User: A binder here must cover exposed hydrophobic side chains and satisfy the backbone of an open strand edge, all among charged neighbours. The target is the Roadblock/LAMTOR2 domain-containing protein from a Paracoccaceae bacterium.

Target sequence: MPLKDALIAGLETVPQCETICYIDMDSGLVLASHSRQHRPQEFYDKIASLATRLMQSPSLADRFDKLDDNNKIDDDDRNIFVFGQNRTHVFVKAKTFPNHAICYMCARSAETQTLSDAVAKNRETIANAL

Starting minibinder, 91 residues: MSEKEKKILEEVKKLLEEAIEEVKKGKKVEVVINFEKITVELFKKIVELVKKALDKAIEIKKAQNGGKPLPEPDFPIEPPLFIITSNVVKQ

Structure prediction before any mutation:
């Protein structure tokens, strides 16, 4: 399965997903994308820049105690949820290449746990396409 | 809900209240909430608080824009921007 087909599958299976991007964080480029509507290159450039900032920066929020120090979680498996006016974006690291990221742009109304589950499944589909 | 989880929710509420005050001042706001691991139940409560704060921020920005609808932003939204980073543990 080509990478593009895995992105198309993500758009069809991730709840209310409008755009999906596969990003090389080292170059700052979107290597592949699929969107319900045409998006200008500036849109993809902004997504890639944000992915790099969020995923390659040290942890920013250290004002809260961890719930369970005995259950360390690999940073490669973190979900990053960005809540905006109309959209929720989910960023995850790609499984095959650690310097790649995947962004799922979904409607704000998408239920967050359902998003997390669907994203994890599509991340595996993408890994299998590479 | 444990006392540790109640304390976390109160800290989240305080952070969001501070963010709302910055929005009232017309400032760009980015709120980042970072956990290594949280339960699905706690995650849902935090998301509810974040979405309520986002709604309030949008109302304030709309009032600052003379009551006119805000333009639909391209990505990323500016402002407000609320970010949660964590792996959610399924039950």
């Amino acid at each position: 399965m080509p990478l593009k087909d895995a992105l198309i599958a993500g758009l069809e299976t991730v709840p209310q997903c409008e755009t999906i991007c596969y990003i090389d964080m080292d170059s700052g480029l979107v290597l592949a994308s699929h969107s319900r509507q045409h998006r200008p290159q500036e849109f993809y450039d902004k997504i890639a820049s944000l992915a790099t900032r969020l995923m390659q920066s040290p942890s920013l929020a250290d004002r809260f105690d961890k719930l369970d120090d005995n259950n360390k979680i690999d940073d490669d498996d973190r979900n990053i949820f960005v809540f905006g006016q109309n959209r929720t974006h989910v960023f995850v690291k790609a499984k095959t290449f650690p310097n790649h990221a995947i962004c799922y742009m979904c409607a704000r109304s998408a239920e967050t746990q359902t998003l997390s589950d669907a994203v994890a499944k599509n991340r595996e589909t993408i890994a299998n396409a590479l | 809900m444990s006392e540790k989880e109640k304390k976390i929710l109160e800290e989240v509420k305080k952070l969001l209240e501070e963010a709302i005050e910055e929005v009232k001042k017309g400032k760009k706001v980015e709120v980042v909430i970072n956990f290594e691991k949280i339960t699905v139940e706690l995650f849902k409560k935090i998301v509810e608080l974040v979405k309520k704060a986002l709604d309030k921020a949008i109302e304030i920005k709309k009032a600052q824009n003379g009551g006119k609808p805000l333009p639909e932003p391209d990505f990323p939204i500016e402002p407000p921007l609320f970010i949660i980073t964590s792996n959610v543990v399924k039950q």

How does this design meet the site?

Advisor: Its third strand pairs with target N79, F81 and F83. Its first helix covers target F64 and L67, its second lies over target F81, F83 and T112, and a loop reaches the target helix around I47. All structures and effects described here are computed predictions, assessed at the interface rather than measured. Each trial makes substitutions in the parent, the best binder so far, and is compared with it.

User: The first trial makes V47->Q and F75->S. V47 rests on target F83 and T112, and loop residue F75 on target F43, I47, L50, H89 and F91. What is your verdict: a help, a hindrance, or neither for binding?

Advisor: Neither, by prediction. Q47 keeps target F83 and hydrogen-bonds to T112, while S75 only grazes target K46. New contacts, including binder I77 against target K46, may offset the lost ring.

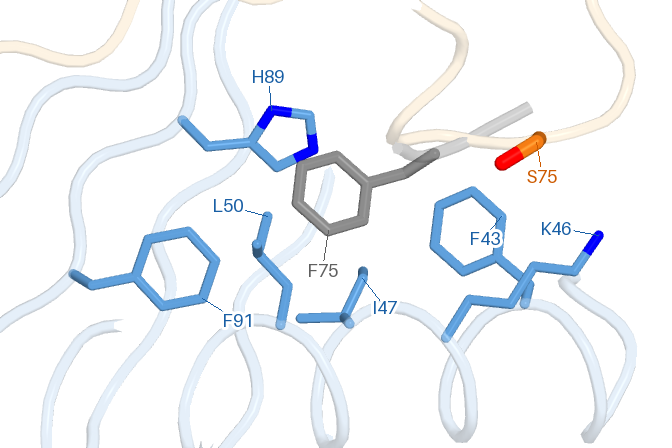
F75->S near target F43, I47, L50, H89 and F91, with the old side chain gray, the new one orange and target residues blue. Dashes in these pictures mark polar contacts in a single prediction; the text counts only contacts that most of the models share.

User: Binder L42 has no lasting target contact, and P80 only brushes target F83. Do L42->Y and P80->I make a weaker binder?

Advisor: No, predicted binding is essentially unchanged. Y42 finds no partner and I80 merely skims target F83, G84 and Q85, so the added bulk probably buries little.

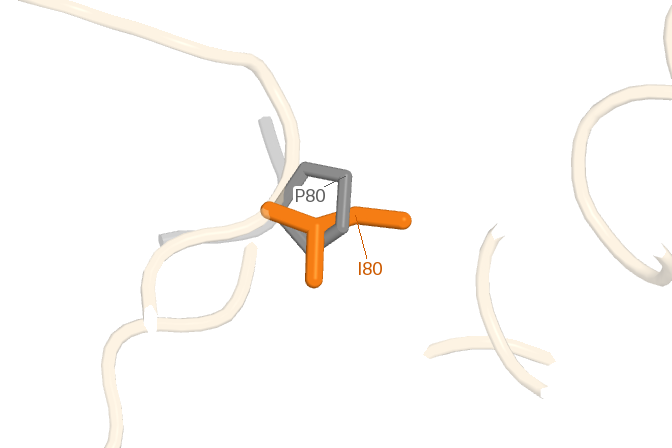
P80->I, with no target residue close enough to draw.

User: In the third strand, I84 pairs with target F81 and touches F83, while N87 meets target D77 and hydrogen-bonds to R78's backbone. After I84->L and N87->S, does the binder attach better?

Advisor: No, about as before in the model. L84 keeps the same pairing and packing, as suits a similar hydrophobic residue. S87 has only marginal contacts, suggesting that the asparagine is dispensable.

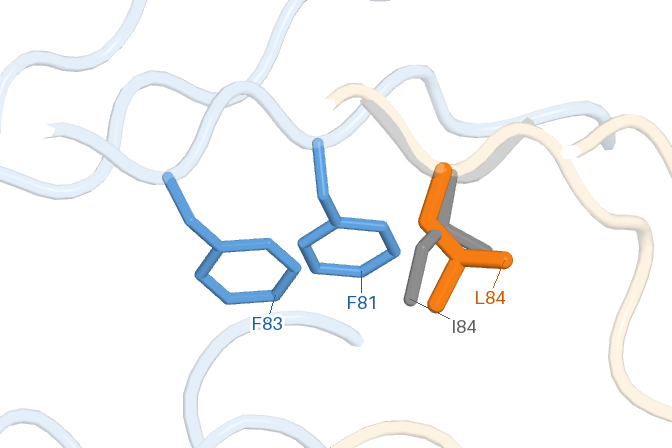
I84->L beside target F81 and F83.

User: Binder E11 grazes target F64, and E30, in the first strand, forms a salt bridge with target R53. Does E11->D with E30->W improve binding, or is it a liability?

Advisor: Neither; it is predicted to be neutral. D11 has no stable contact. W30 lies against target L50 and R53, perhaps trading charge attraction for packing.

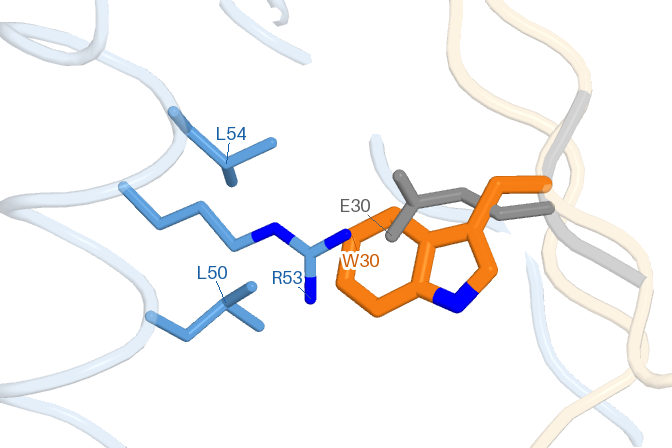
E30->W near target L50, R53 and L54.

User: E30->S removes that same bridge, and F43->Y alters a second-helix ring resting on target F81 and T112. Help, hindrance, or neither?

Advisor: A hindrance, as computed. S30 loses touch with the target. Y43 keeps its partners, but binder V47 loses target F83 and binder L54 loses target R108. The added hydroxyl may unsettle the helix's packing, though neither substitution is tested alone.

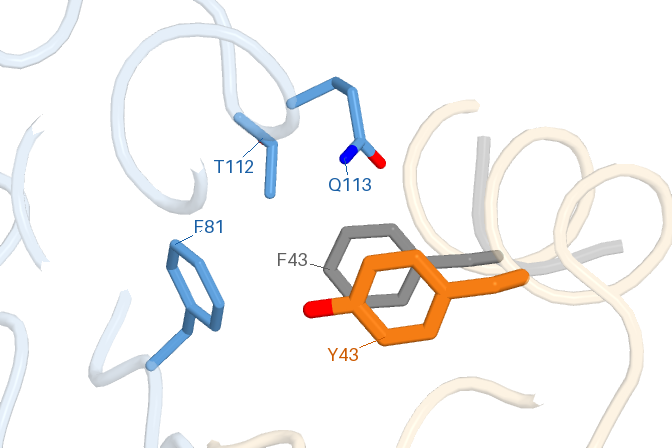
Binder F43->Y beside target F81, T112 and Q113.

User: In the third strand, L81 lightly touches target V82 and F83, and N87 contacts target D77 and R78. Do L81->T and N87->K weaken binding?

Advisor: No, modelled binding stays about level. T81 remains peripheral and K87 settles against target D74, an acidic neighbour that plausibly accommodates lysine.

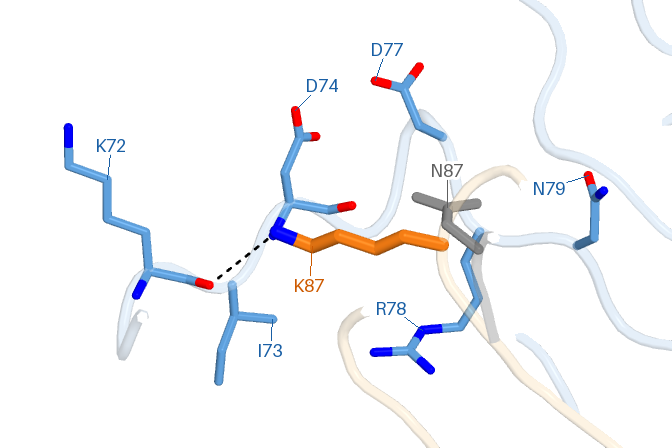
N87->K near target D74, D77 and R78.

User: E30->D shortens the partner of target R53, and L81->K puts a charge at the fringe of target V82 and F83. Does the binder attach better?

Advisor: No, it is expected to attach about as before. D30 loses the bridge, which therefore seems inessential. K81 leans on target V82, probably through the hydrocarbon part of its side chain.

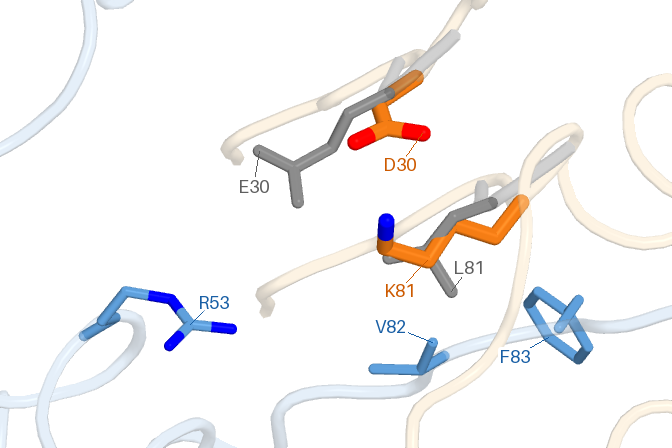
L81->K and E30->D with target R53, V82 and F83.

User: Binder F82 pairs its backbone with target F83, and binder I83 sits against target L54 and V82. Is F82->D with I83->L an improvement or a liability?

Advisor: A predicted liability. The binder shifts, D82 has no lasting contact, and L83 retains only target V82. Binder I84 also loses its backbone bond to target F81. Aspartate is charged and generally a poor strand former, so it may disrupt the pairing here, although leucine's different shape could contribute.

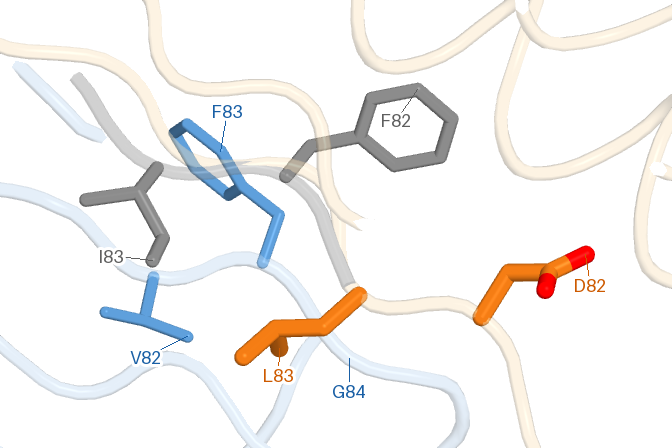
I83->L and F82->D near target V82, F83 and G84, with the old binder laid onto the new pose.

User: First-helix L15 covers target F64, and loop residue L70 touches target Q85. What is your verdict on L15->D with L70->V: help, hindrance, or neither?

Advisor: Neither, really, in the prediction. D15 just reaches target R63, and V70 scarcely meets target Q85. Both packing contacts fade, so the rest of the interface apparently suffices.

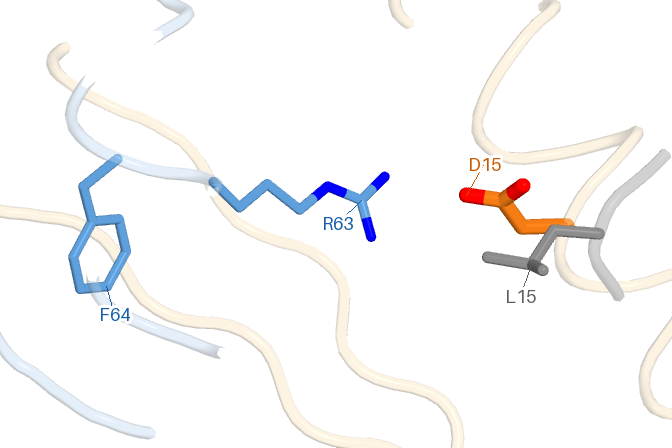
L15->D near target R63 and F64.

User: Binder E30 bridges to target R53, and second-helix L54 nestles against target F83, G84 and R108. Do E30->R and L54->M make a weaker binder?

Advisor: Yes, weaker by prediction. R30 only brushes target L60 and D62, while M54 keeps target G84 and R108 but loses F83. Since losing the bridge is tolerated elsewhere, poorer packing or a positive charge near target R53 is the likelier cause.

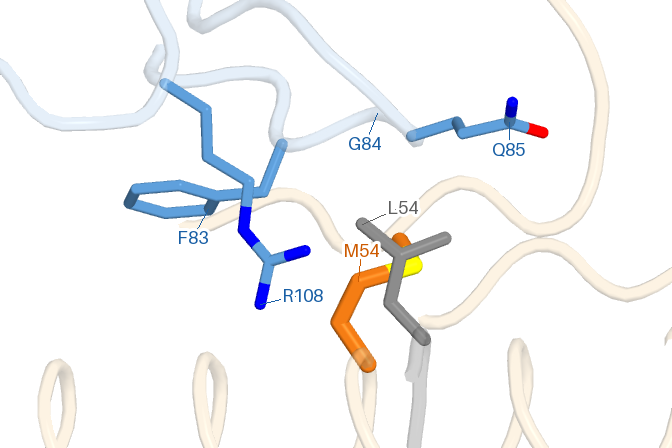
Binder L54->M beside target F83, G84, Q85 and R108.

User: Loop residue I77 touches target G84, and N87 still contacts target D77 and R78. After I77->L and N87->Q, does the binder attach better?

Advisor: Yes, it is predicted to attach better, and this becomes the parent. L77 reaches target L50, and binder P76 gains target R87 and M105. Q87 only skims target D74, D77 and R78. A better seated loop is a plausible reason, but the two substitutions cannot be separated.

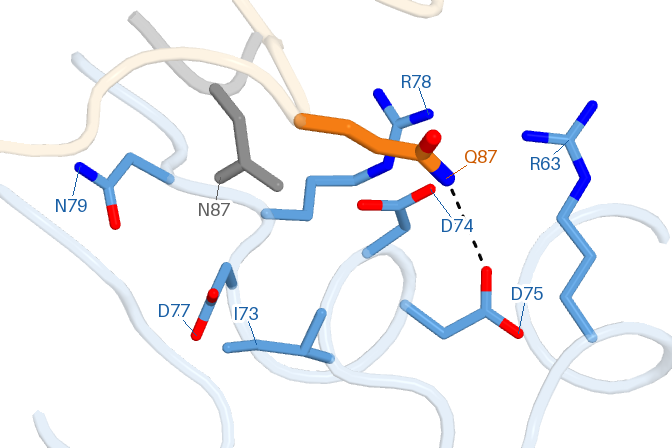
N87->Q near target D74, D77 and R78.

User: In this parent, L54 sits against target F83, G84 and R108, and loop residue D74 grazes target R39 and F43. Does L54->Q with D74->N improve binding, or is it a liability?

Advisor: It is a liability in the model. Q54 hydrogen-bonds to target R108 and the backbones of F83 and G84, while N74 brushes target F43. The new bonds may not repay the cost of stripping water from an amide and giving up leucine's packing.

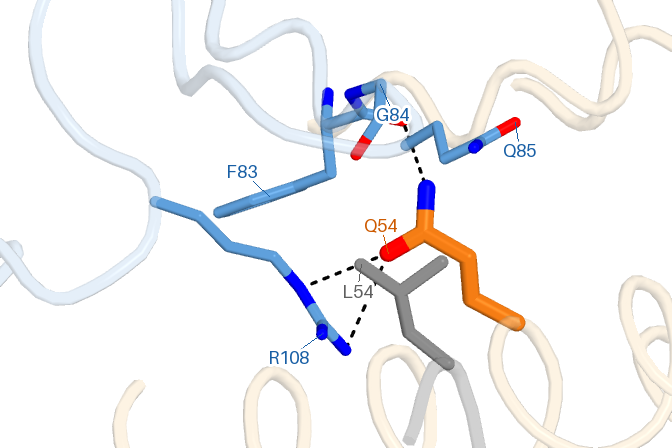
Binder L54->Q beside target F83, G84, Q85 and R108.

User: Second-helix K44 now touches target Q113, and binder L81 rests on target V82. Are K44->S and L81->F a help, a hindrance, or neither?

Advisor: A predicted hindrance. S44 loses its contact, and F81 gains no partner beyond target V82. Binder L54 also slips off target R108, and binder F75 off target F43. Either the shortened side chain or the bulkier ring could be responsible.

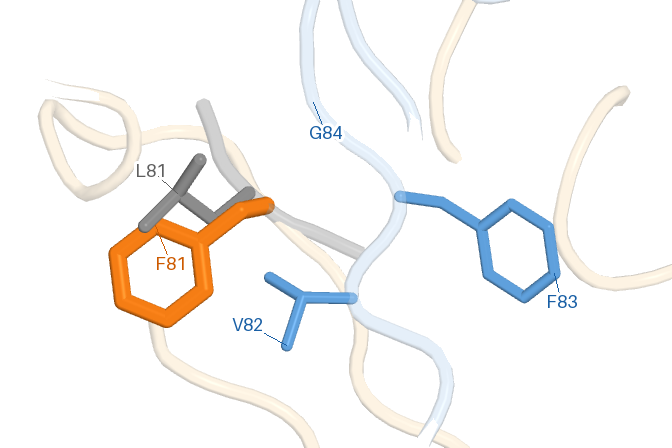
L81->F near target V82, F83 and G84.

User: Binder S86 pairs its backbone with target N79. Does S86->N, together with L81->E next to target V82, weaken binding?

Advisor: Yes, computed binding is weaker. Both residues keep those contacts, but binder L54 loses target R108, and binder P76 loses target R87 and M105. A carboxylate beside valine may be costly, though the local contacts do not settle the cause.

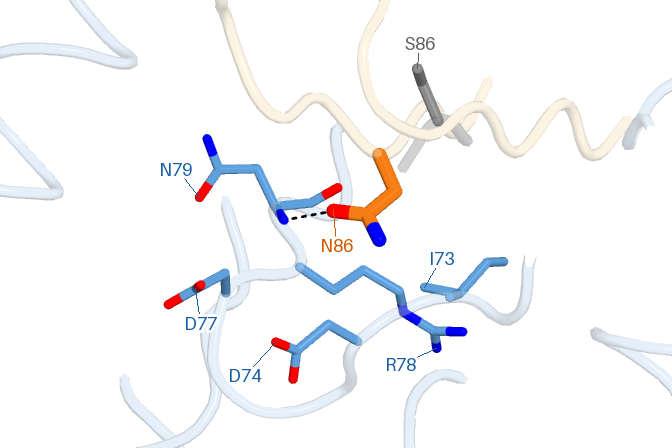
S86->N near target D77, R78 and N79.

User: Binder L54 covers target F83, G84 and R108, and L77 touches target L50. After L54->H and L77->F, does the binder attach better?

Advisor: No, it is predicted to attach less well. H54 swaps packing against target F83 for a bond to its backbone. F77 spreads over target K46, I47, L50 and H89, while binder P76 loses target R87 and M105. Every replacement of binder L54 accompanies a setback, suggesting that leucine fits best, although each has a companion substitution.

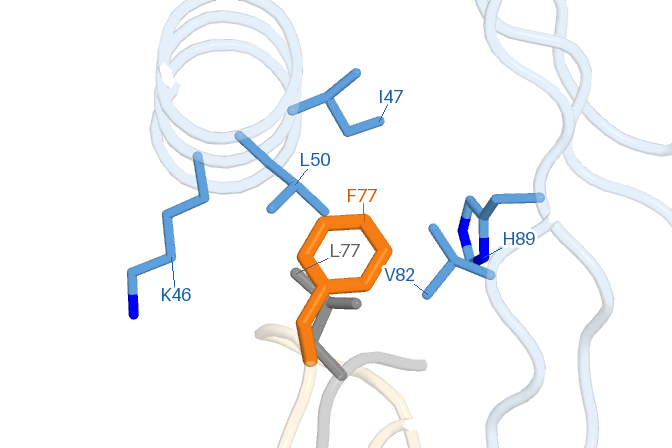
L77->F among target K46, I47, L50, V82 and H89.

User: In the binder's loops, E36 now bridges to target R78, and F75 lies on target F43 and K46. Is E36->D with F75->R an improvement or a liability?

Advisor: Neither; the modelled effect is neutral. D36 keeps the bridge but approaches target D62 and D65. R75 bridges to target E42 but sits near K46. Attraction and repulsion may roughly cancel.

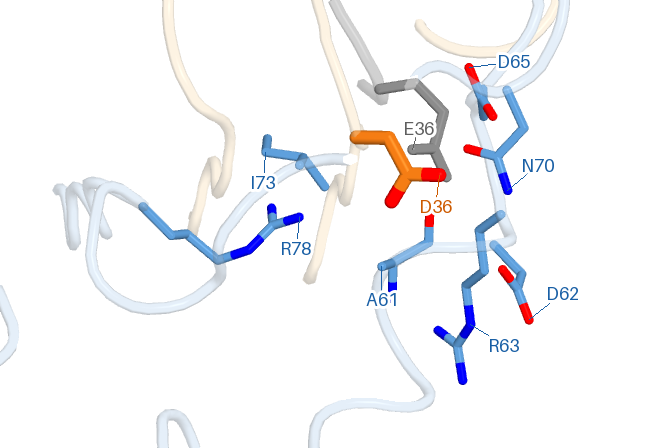
E36->D near target D62, D65 and R78.

User: Binder P71 grazes target Q85, and P73 grazes target Q85 and N86. Your verdict on P71->H with P73->N: help, hindrance, or neither?

Advisor: Neither, according to the prediction. H71 touches and hydrogen-bonds to target Q85, while N73 has no persistent contact. A bond at the rim probably offers little over bonding to water.

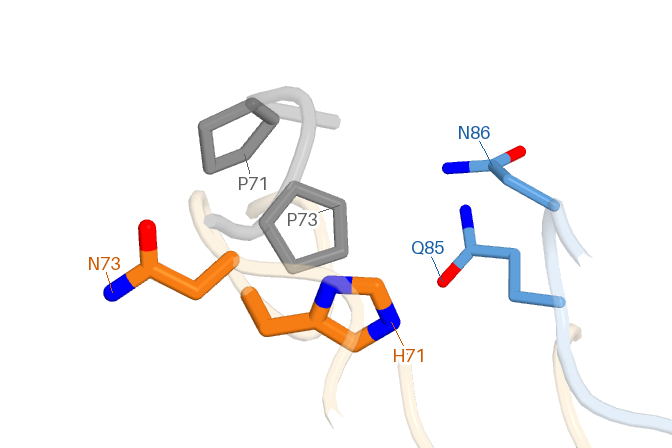
P73->N and P71->H beside target Q85 and N86.

User: Binder E78, in the loop, has no regular partner, and third-strand T85 rests on target I80. Do E78->D and T85->D make a weaker binder?

Advisor: No, a stronger one by prediction, and both carry forward into the parent. D85 keeps target I80 and adds a salt bridge to target R78, while binder Q87 gains a bond to the backbone of target D74. Binder D78 remains unengaged, so the bridge is the likeliest explanation, though it is not isolated.

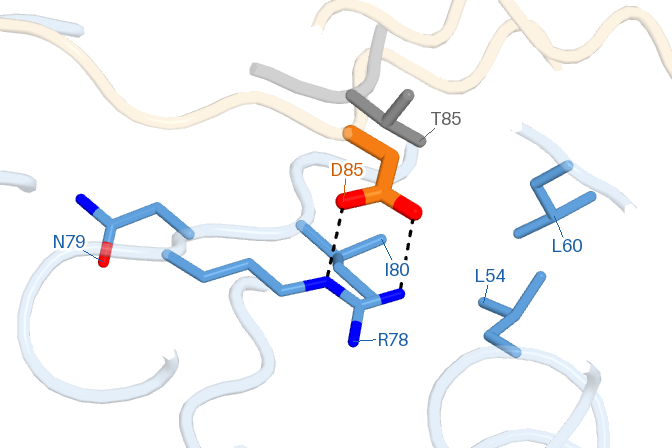
T85->D near target R78, N79 and I80.

User: Binder L15 now contacts target R63 and F64, and L77 contacts target I47, L50 and H89. After L15->I and L77->I, does the binder attach better?

Advisor: Yes, it attaches better in the model, and both are kept. I15 holds target F64, and I77 adds target K46 to the leucine's partners. This restores the starting residue at position 77, originally against target G84. Isoleucine may suit the loop's new seating, but I15 could also account for the gain.

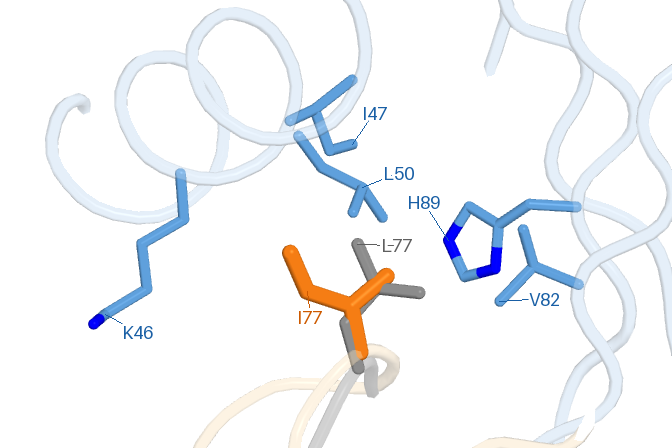
L77->I among target K46, I47, L50, V82 and H89.

User: Which design is best overall?

Advisor: The parent that this trial leaves is predicted to bind far better than the start. Its net substitutions are L15->I, E78->D, T85->D and N87->Q, and its interface is modelled with confidence.

Final sequence: MSEKEKKILEEVKKILEEAIEEVKKGKKVEVVINFEKITVELFKKIVELVKKALDKAIEIKKAQNGGKPLPEPDFPIDPPLFIIDSQVVKQ

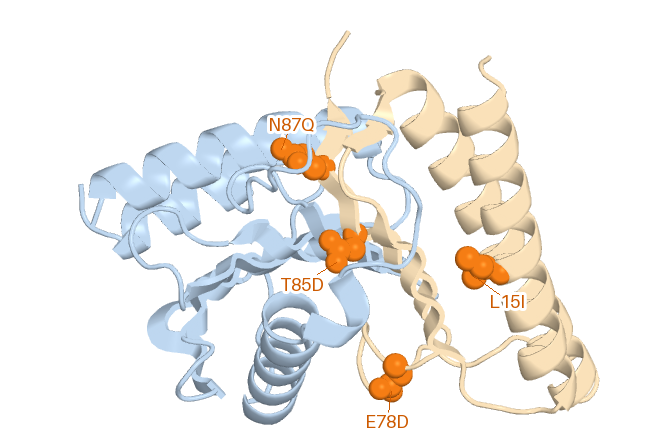
The final complex, with the target pale blue, the binder pale orange and side chains that differ from the start as orange spheres.

User: What does this target want from a binder?

Advisor: The predictions favor a paired strand flanked by hydrophobic packing. Binder F82, I84 and S86 bond to the backbones of target F83, F81 and N79, while binder I83 covers target L54 and V82. An aspartate fits at binder position 85, where target R78 can meet its charge.

In the second helix, they favor phenylalanine at 43 against target F81 and leucine at 54 against target F83, G84 and R108. The best design also places isoleucine at 15 on target F64 and at 77 on target I47, L50 and H89. Binder positions 30, 75 and 87 tolerate several kinds of side chain.

The predictions argue against aspartate at binder 82, tyrosine at 43, glutamate or phenylalanine at 81, and methionine or polar residues at 54, even where these add hydrogen bonds. Each warning rests on paired substitutions, so blame for any one residue remains an inference.